Nanobody variants against a CENP-V/GFA domain-containing protein

The target was a CENP-V/GFA domain-containing protein, or one domain of it: MTTKHWYNGSCHCGTVRFRVHLDTHFGTSKCNCTFCWKQRNWNVCGLKPEDFELLAGADLMSTYARKTETFELSHRFCAKCGTHTHGDGYLEEMGGAMVSVRVAALDDLNIEDLVSAPIYYCDGRRDNWWNPPEEIRHL

The starting nanobody and first template, numbered sequentially rather than by an antibody scheme, was: QWQLVESGGGLVQAGGSLRLSCTASGFVSPHVFMGWYRQTAGNEREWVAFISFYGGTNYADSVKGRFTISRDNAKNTVYLQMNSLKPEDTAVYYCAAVELFNLKVSWGQGTPVTVSS

This is the structural model for those sequences.
């Protein structure tokens, strides 16, 4: 049995603030693809919009949008300090809107919970999204 | 090699039932959705049902109430229970695994289902 809890999150300067409803059994994800490497994109993905609430800073967010023919994936960051906090996308067969949250943007997740949670690695640099890369120590 | 293997297809009379299964040969992470598409001759594949790692489901309108998707995470397996089958359900059913935000898709080889009147 698993239980979700609400966690607070924010950018470094405090302008963008949110809360997210997470279960530690969700685990987190990392990838070695060029985007994730340059962004240090360590996240919890696959969340529903009801599990996420932006509390402040909507007018001071910027977006890096990645679009293909079949989906939009928007990465949101604070325009003042540059901290990426969350992302969102849409795809009908996956139930519509989806949310991801940057682990580093969470303010009250304790270290023991973080360390005990599984991390799922993707070898996107070799287009092998279903397996971990040989090296993960730098991610 | 990581791959998807479907089973359970076949010939069934209208009103009957079939259960499809799809097993991934390796670990399936929570950012991967699994589900089913189907394809009839001369048409594009259409999505049927998808399930998240945590059990959230979504169904195409044409199968709601008749099909149920489920998963066994310990076995890396998803199931599609197809009840009250109709001749229009006749298709090749493909298991799919979708990596969430990049929509990288892995396909099974397909399992044919024929529903006779």
């Amino acid at each position: 049995m698993t239980t979700k809890h609400w966690y607070n999150g924010s950018c470094h300067c405090g302008t963008v603030r949110f809360r997210v409803h997470l279960d530690t059994h969700f685990g987190t994800s990392k990838c070695n693809c060029t985007f994730c490497w340059k962004q240090r994109n360590w996240n919890v993905c696959g969340l529903k919009p009801e599990d996420f609430e932006l509390l402040a800073g909507a007018d001071l967010m910027s977006t890096y949008a990645r679009k293909t023919e079949t989906f939009e994936l928007s990465h949101r960051f604070c325009a003042k300090c540059g901290t990426h906090t969350h992302g969102d996308g849409y795809l009908e067969e996956m139930g519509g809107a989806m949310v991801s949250v940057r682990v580093a943007a969470l303010d009250d997740l304790n270290i023991e919970d973080l360390v005990s949670a599984p991390i799922y690695y993707c070898d996107g640099r070799r287009d092998n999204w279903w397996n971990p890369p040989e090296e993960i120590r730098h991610l | 090699q990581w791959q998807l293997v479907e089973s359970g297809g076949g010939l069934v009379q209208a009103g009957g039932s079939l259960r499809l299964s799809c097993t991934a040969s390796g670990f399936v992470s929570p950012h991967v959705f699994m589900g089913w598409y189907r394809q009839t001759a001369g048409n594009e594949r259409e999505w049927v049902a998808f399930i998240s790692f945590y059990g959230g489901t979504n169904y195409a309108d044409s199968v709601k109430g008749r099909f149920t998707i489920s998963r066994d995470n310990a076995k890396n397996t998803v199931y599609l229970q197809m009840n009250s089958l109709k001749p229009e359900d006749t298709a090749v059913y493909y298991c799919a695994a979708v990596e969430l935000f990049n929509l990288k898709v892995s396909w099974g080889q397909g399992t044919p289902v024929t529903v006779s009147s």

All structures and outcomes described here were predicted by computation, not measured.

The first variant combined p.Phe101Leu and p.Leu103Pro in CDR3 and was predicted to bind far more weakly. In the template, Phe101 lay against target Cys45 and Leu103 against target Phe71. The variant could not be placed reliably, perhaps because proline distorted the loop.

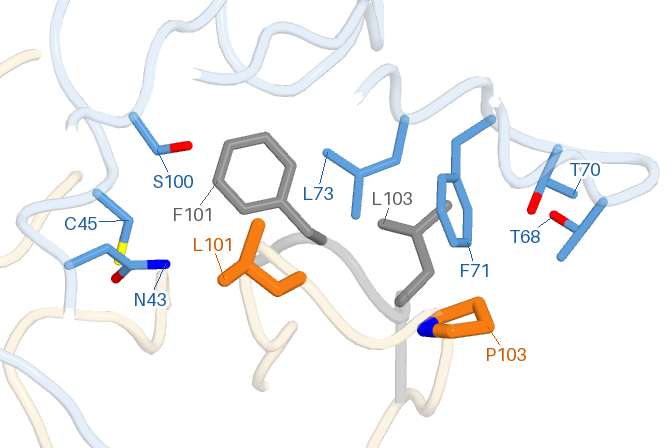
The replacements p.Phe101Leu and p.Leu103Pro are overlaid on the template pose near target Cys45 and Phe71, with old side chains gray, new ones orange and target residues blue. These views use one predicted model apiece and draw its polar contacts as dashes; a bond that most other predictions lack is treated as absent in the text.

Pairing p.Phe101Leu with p.Ser29Gly in CDR1 was predicted to be neutral. Glycine gave up most of the serine's contact with target Tyr120, while Leu101 traded target Cys45 for Lys30, Cys36 and Asn43. This tolerance of leucine made proline the likelier cause of the preceding loss. The template was kept.

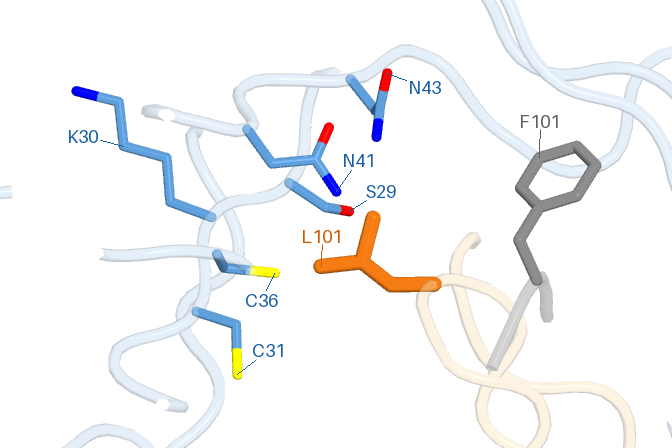
The replacement p.Phe101Leu is shown near target Lys30, Cys36 and Asn43, with the template overlaid on the new pose.

With p.Ala97Phe and p.Lys104Tyr in CDR3, the modelled interface deteriorated. Phe97 pressed against target Trp130, which alanine had only grazed, and Tyr104 kept the lysine's contact with target Trp129 while adding Asp127. However, the binder shifted, separating its Ser29 from target Tyr120 and its Val32 from target Trp130. The added bulk may have displaced CDR1.

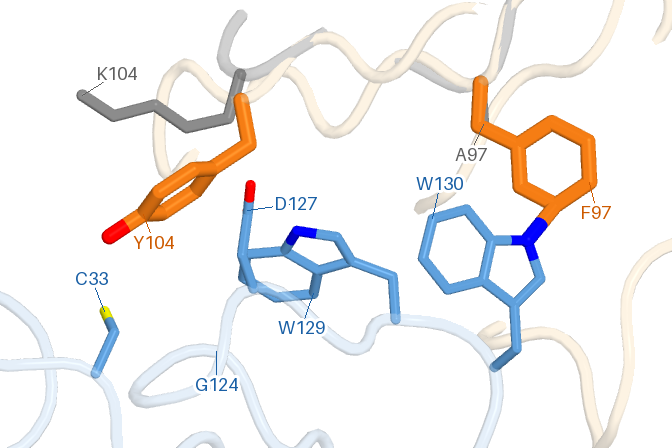
The replacements p.Ala97Phe and p.Lys104Tyr appear near target Asp127, Trp129 and Trp130, with the template overlaid on the new pose.

Together, p.Ser29Thr and p.Phe101Trp were predicted to diminish binding. Threonine preserved the contact with target Tyr120. Tryptophan retained target Cys45, reached Leu73, Gly87 and Ser100, and added a backbone hydrogen bond to target Arg66. These richer contacts did not explain the decline.

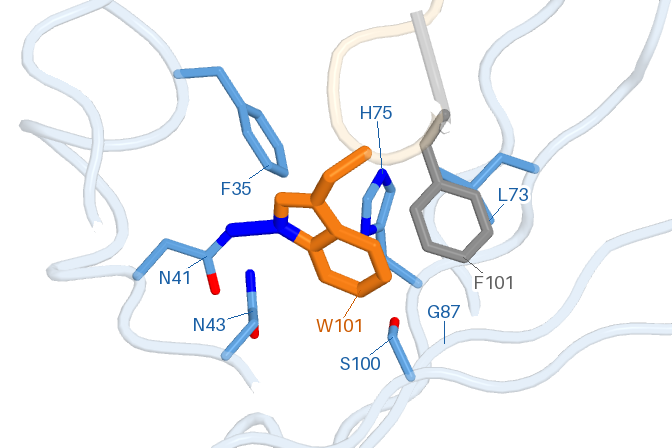
The replacement p.Phe101Trp is shown among target Leu73, Gly87 and Ser100.

A variant carrying p.Tyr54Leu in CDR2 and p.Phe101Ile was predicted to bind about as tightly as the template. Leu54 still met target Phe26 but lacked the hydroxyl to bond with its backbone. Ile101 left target Cys45 and only brushed nearby residues. Aliphatic side chains seemed tolerable at both positions, but neither was adopted.

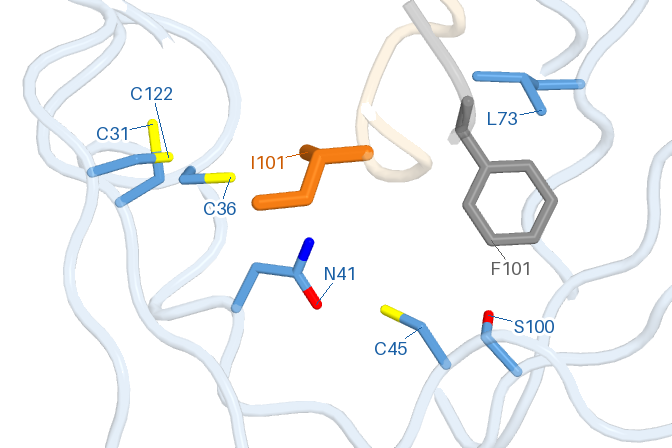
The replacement p.Phe101Ile is shown near target Cys31, Cys36 and Cys45.

On its own, p.Leu103Ser was predicted to be deleterious. The small polar serine scarcely reached target Phe71, against which leucine had rested. The binder moved, losing hydrogen bonds from its His31 to target Ser29 and its Tyr37 to target Glu93. Hydrophobic contact here probably helped hold the whole pose.

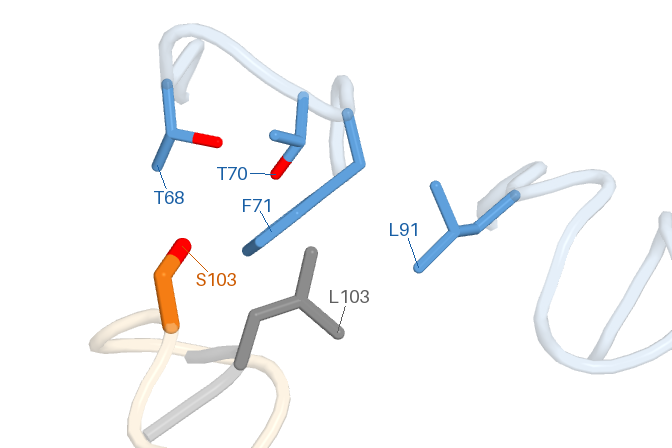
The replacement p.Leu103Ser appears beside target Thr68, Thr70 and Phe71.

The modelled interface deteriorated sharply with p.Phe101Gly. Removing the ring that had met target Cys45 left no dependable pose. Since leucine and isoleucine had been tolerated, the likely cause was lost hydrophobic bulk or added loop flexibility.

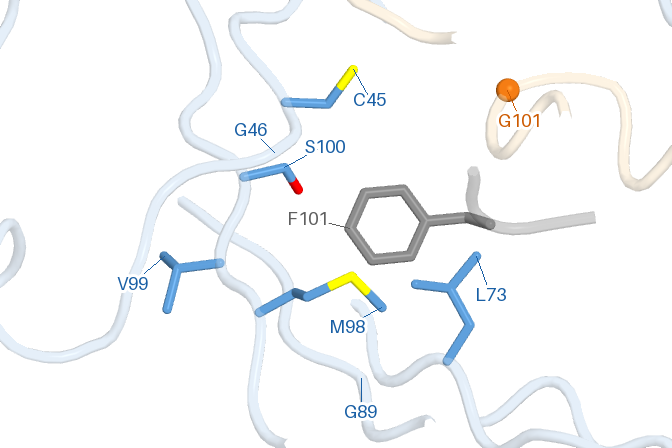
The replacement p.Phe101Gly is overlaid on the template pose near target Cys45, Leu73 and Met98.

The CDR3 replacement p.Val98Gln was predicted to diminish binding. Glutamine touched target Met94 as valine had, but the pose changed. In the binder framework, Tyr37 lost its hydrogen bond to target Glu93, and Trp47 its contact with target Glu92. A longer, polar side chain may have fitted poorly beside the methionine.

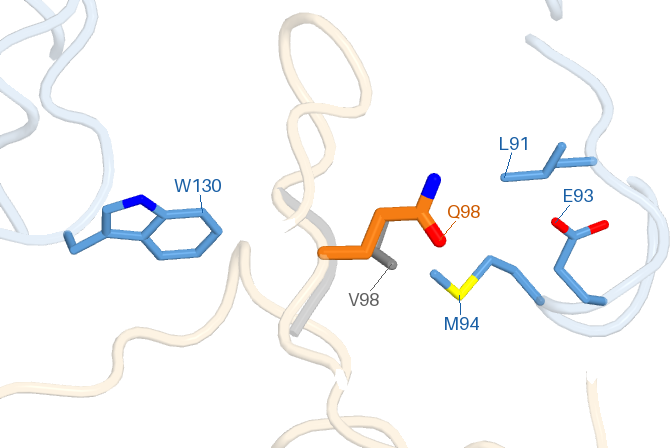
The replacement p.Val98Gln is shown near target Leu91, Glu93 and Met94.

At the same position, p.Val98Arg was predicted to be deleterious. Arginine kept target Met94, added Phe71 and Leu91, and formed a salt bridge with Glu93. Elsewhere, CDR1 lost contacts with target Tyr120 and Ser29, and binder Glu44 approached the like-charged target Glu69. These costs apparently outweighed the local gains.

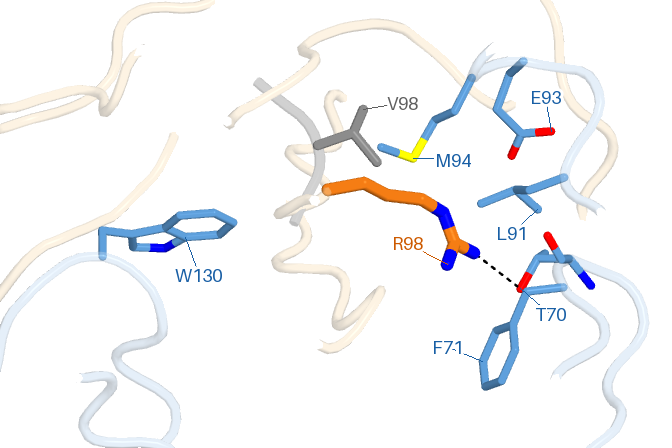
The replacement p.Val98Arg appears among target Phe71, Leu91, Glu93 and Met94.

The variant with p.Asn102Met and p.Leu103Asp was predicted to bind more weakly. Asn102 had hydrogen-bonded to target Arg66 and leaned on Trp129, while Leu103 had covered target Phe71. The new pose was too uncertain to interpret, although methionine is a poor hydrogen-bond partner and aspartate a poor match for an aromatic face.

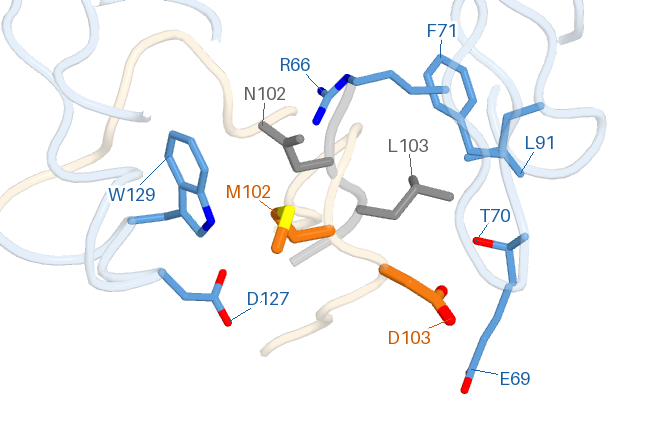
The replacements p.Asn102Met and p.Leu103Asp are shown near target Arg66, Phe71 and Trp129.

In CDR1, p.Pro30Leu with p.His31Arg left predicted binding essentially unchanged. Leu30 touched target Tyr120 less than proline had. Arg31 kept target Tyr120 but exchanged the histidine's contacts with target Ser29, Cys45 and Cys122 for hydrogen bonds to the target backbone at Phe26 and Gly27. Gains and losses seemed to cancel, and the template stayed.

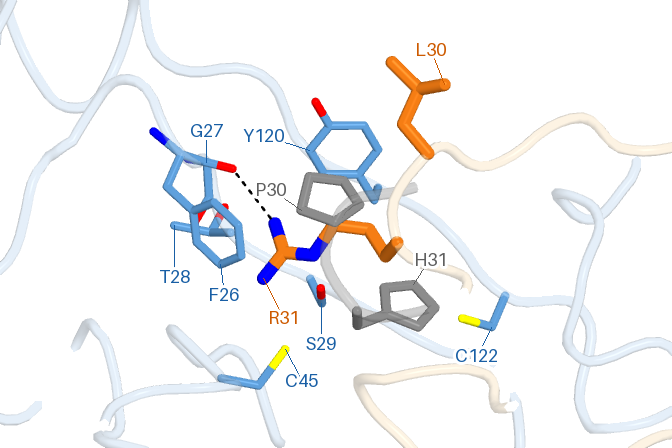
The replacements p.Pro30Leu and p.His31Arg appear near target Phe26, Gly27 and Tyr120.

Combining p.His31Ile with p.Lys104Leu was predicted to be strongly deleterious. No credible pose emerged. Isoleucine could not reproduce the histidine's hydrogen bond to target Ser29, and leucine removed a long, charged side chain from beside target Trp129. Either could have been responsible.

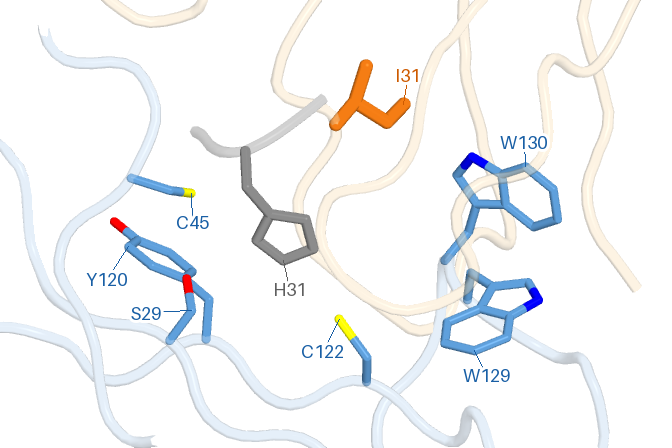
The replacement p.His31Ile is overlaid on the template pose near target Ser29, Tyr120 and Cys122.

With p.Phe33Leu in CDR1 and p.Asn58Asp in CDR2, the nanobody was predicted to bind more weakly. Leu33 maintained contact with target Met94, but Asp58 lost the asparagine's hydrogen bonds to the backbone of target Glu92 and Glu93. Framework contacts with those glutamates also fell away. Aspartate lacks the amide donor and may have been repelled by this acidic loop, though it was not tested alone.

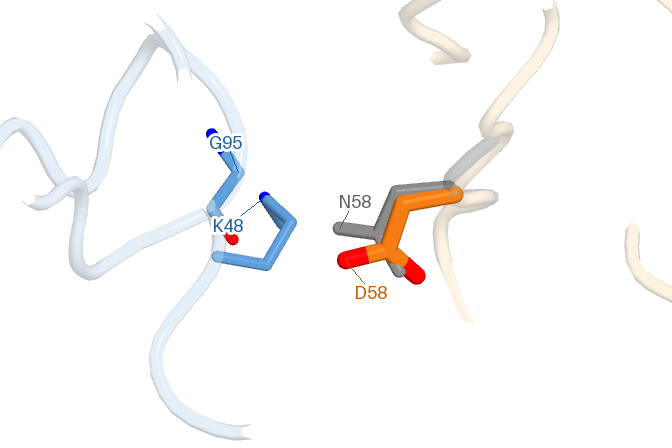
The replacement p.Asn58Asp is shown near target Lys48 and Gly95, with the template overlaid on the new pose.

The single replacement p.Asn102Glu was predicted to boost binding. The hydrogen bond to target Arg66 became a salt bridge, and contact with target Trp129 persisted. Binder Phe101 also moved from target Cys45 to Cys122 and Trp129, so both charge pairing and repacking may have contributed. This variant became the template.

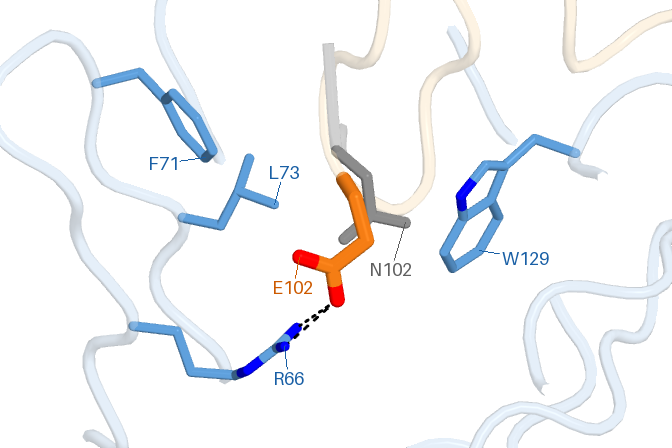
The replacement p.Asn102Glu appears beside target Arg66 and Trp129.

Adding p.Phe27His in CDR1 and p.Gly56Asp in CDR2 gave a variant predicted to bind far more tightly. Phe27 had rested on target Tyr120, whereas His27 had no consistent partner. Gly56 had only skimmed target Met94, whereas Asp56 lay against target Lys48. Complementary charge plausibly helped, but no salt bridge was seen and neither replacement was isolated. Both entered the template.

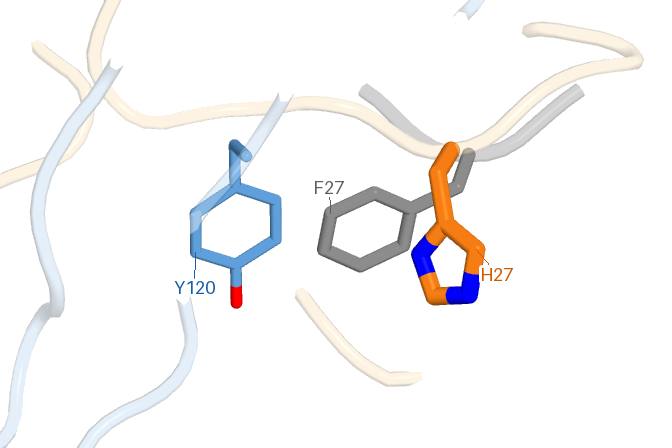
The replacement p.Phe27His is shown with target Tyr120.

In CDR3, p.Glu99Asn with the reversion p.Glu102Asn was predicted to be beneficial. Asn99 kept the glutamate's contacts with target Trp129 and Trp130 and added a hydrogen bond to the Trp129 backbone. Asn102 stayed against that tryptophan but gave up the salt bridge to target Arg66. The new bond, or reduced negative charge, may have more than compensated. Both replacements were kept.

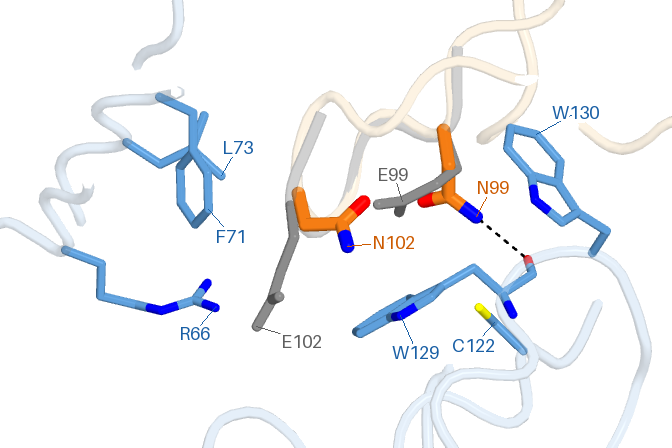
The replacements p.Glu99Asn and p.Glu102Asn appear near target Arg66, Trp129 and Trp130.

That variant was the best overall, differing from the start by p.Phe27His, p.Gly56Asp and p.Glu99Asn. It had a confidently modelled interface and was predicted to bind far more tightly than the starting nanobody. Its sequence was: QWQLVESGGGLVQAGGSLRLSCTASGHVSPHVFMGWYRQTAGNEREWVAFISFYGDTNYADSVKGRFTISRDNAKNTVYLQMNSLKPEDTAVYYCAAVNLFNLKVSWGQGTPVTVSS

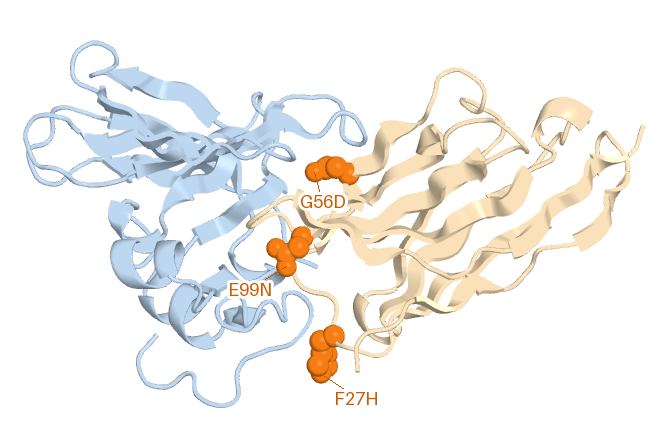
The final complex is shown with the target pale blue, the binder pale orange and side chains that differ from the start as orange spheres.

For this target, the predictions favored a CDR3 with moderately sized hydrophobic side chains: compact Val98 beside target Leu91, Leu103 on target Phe71 and Leu73, and Phe101 among target Cys31, Cys36, Cys122 and Trp129. Leucine and isoleucine appeared acceptable at 101. Around target Trp129 they favored polar partners, with Asn99 bonding to its backbone and Lys104 pairing with target Asp127. Glutamate outperformed asparagine at binder position 102 in the only direct comparison, but was never combined with Asn99.

Outside CDR3, the favored design placed His31 against target Ser29 and Tyr120, Phe33 and Phe50 on target Met94, and the hydrogen-bonding Tyr37 and Asn58 at target Glu93. Its largest predicted gain came from His27 together with Asp56 near target Lys48. The predictions argued against glycine at binder position 101, serine at 103 and long polar side chains at 98. On evidence from paired replacements only, they also disfavored Trp101, Pro103, Asp103, Asp58, Ile31 with Leu104, and aromatics at 97 and 104. Extra local contacts tended not to help when established ones elsewhere were lost.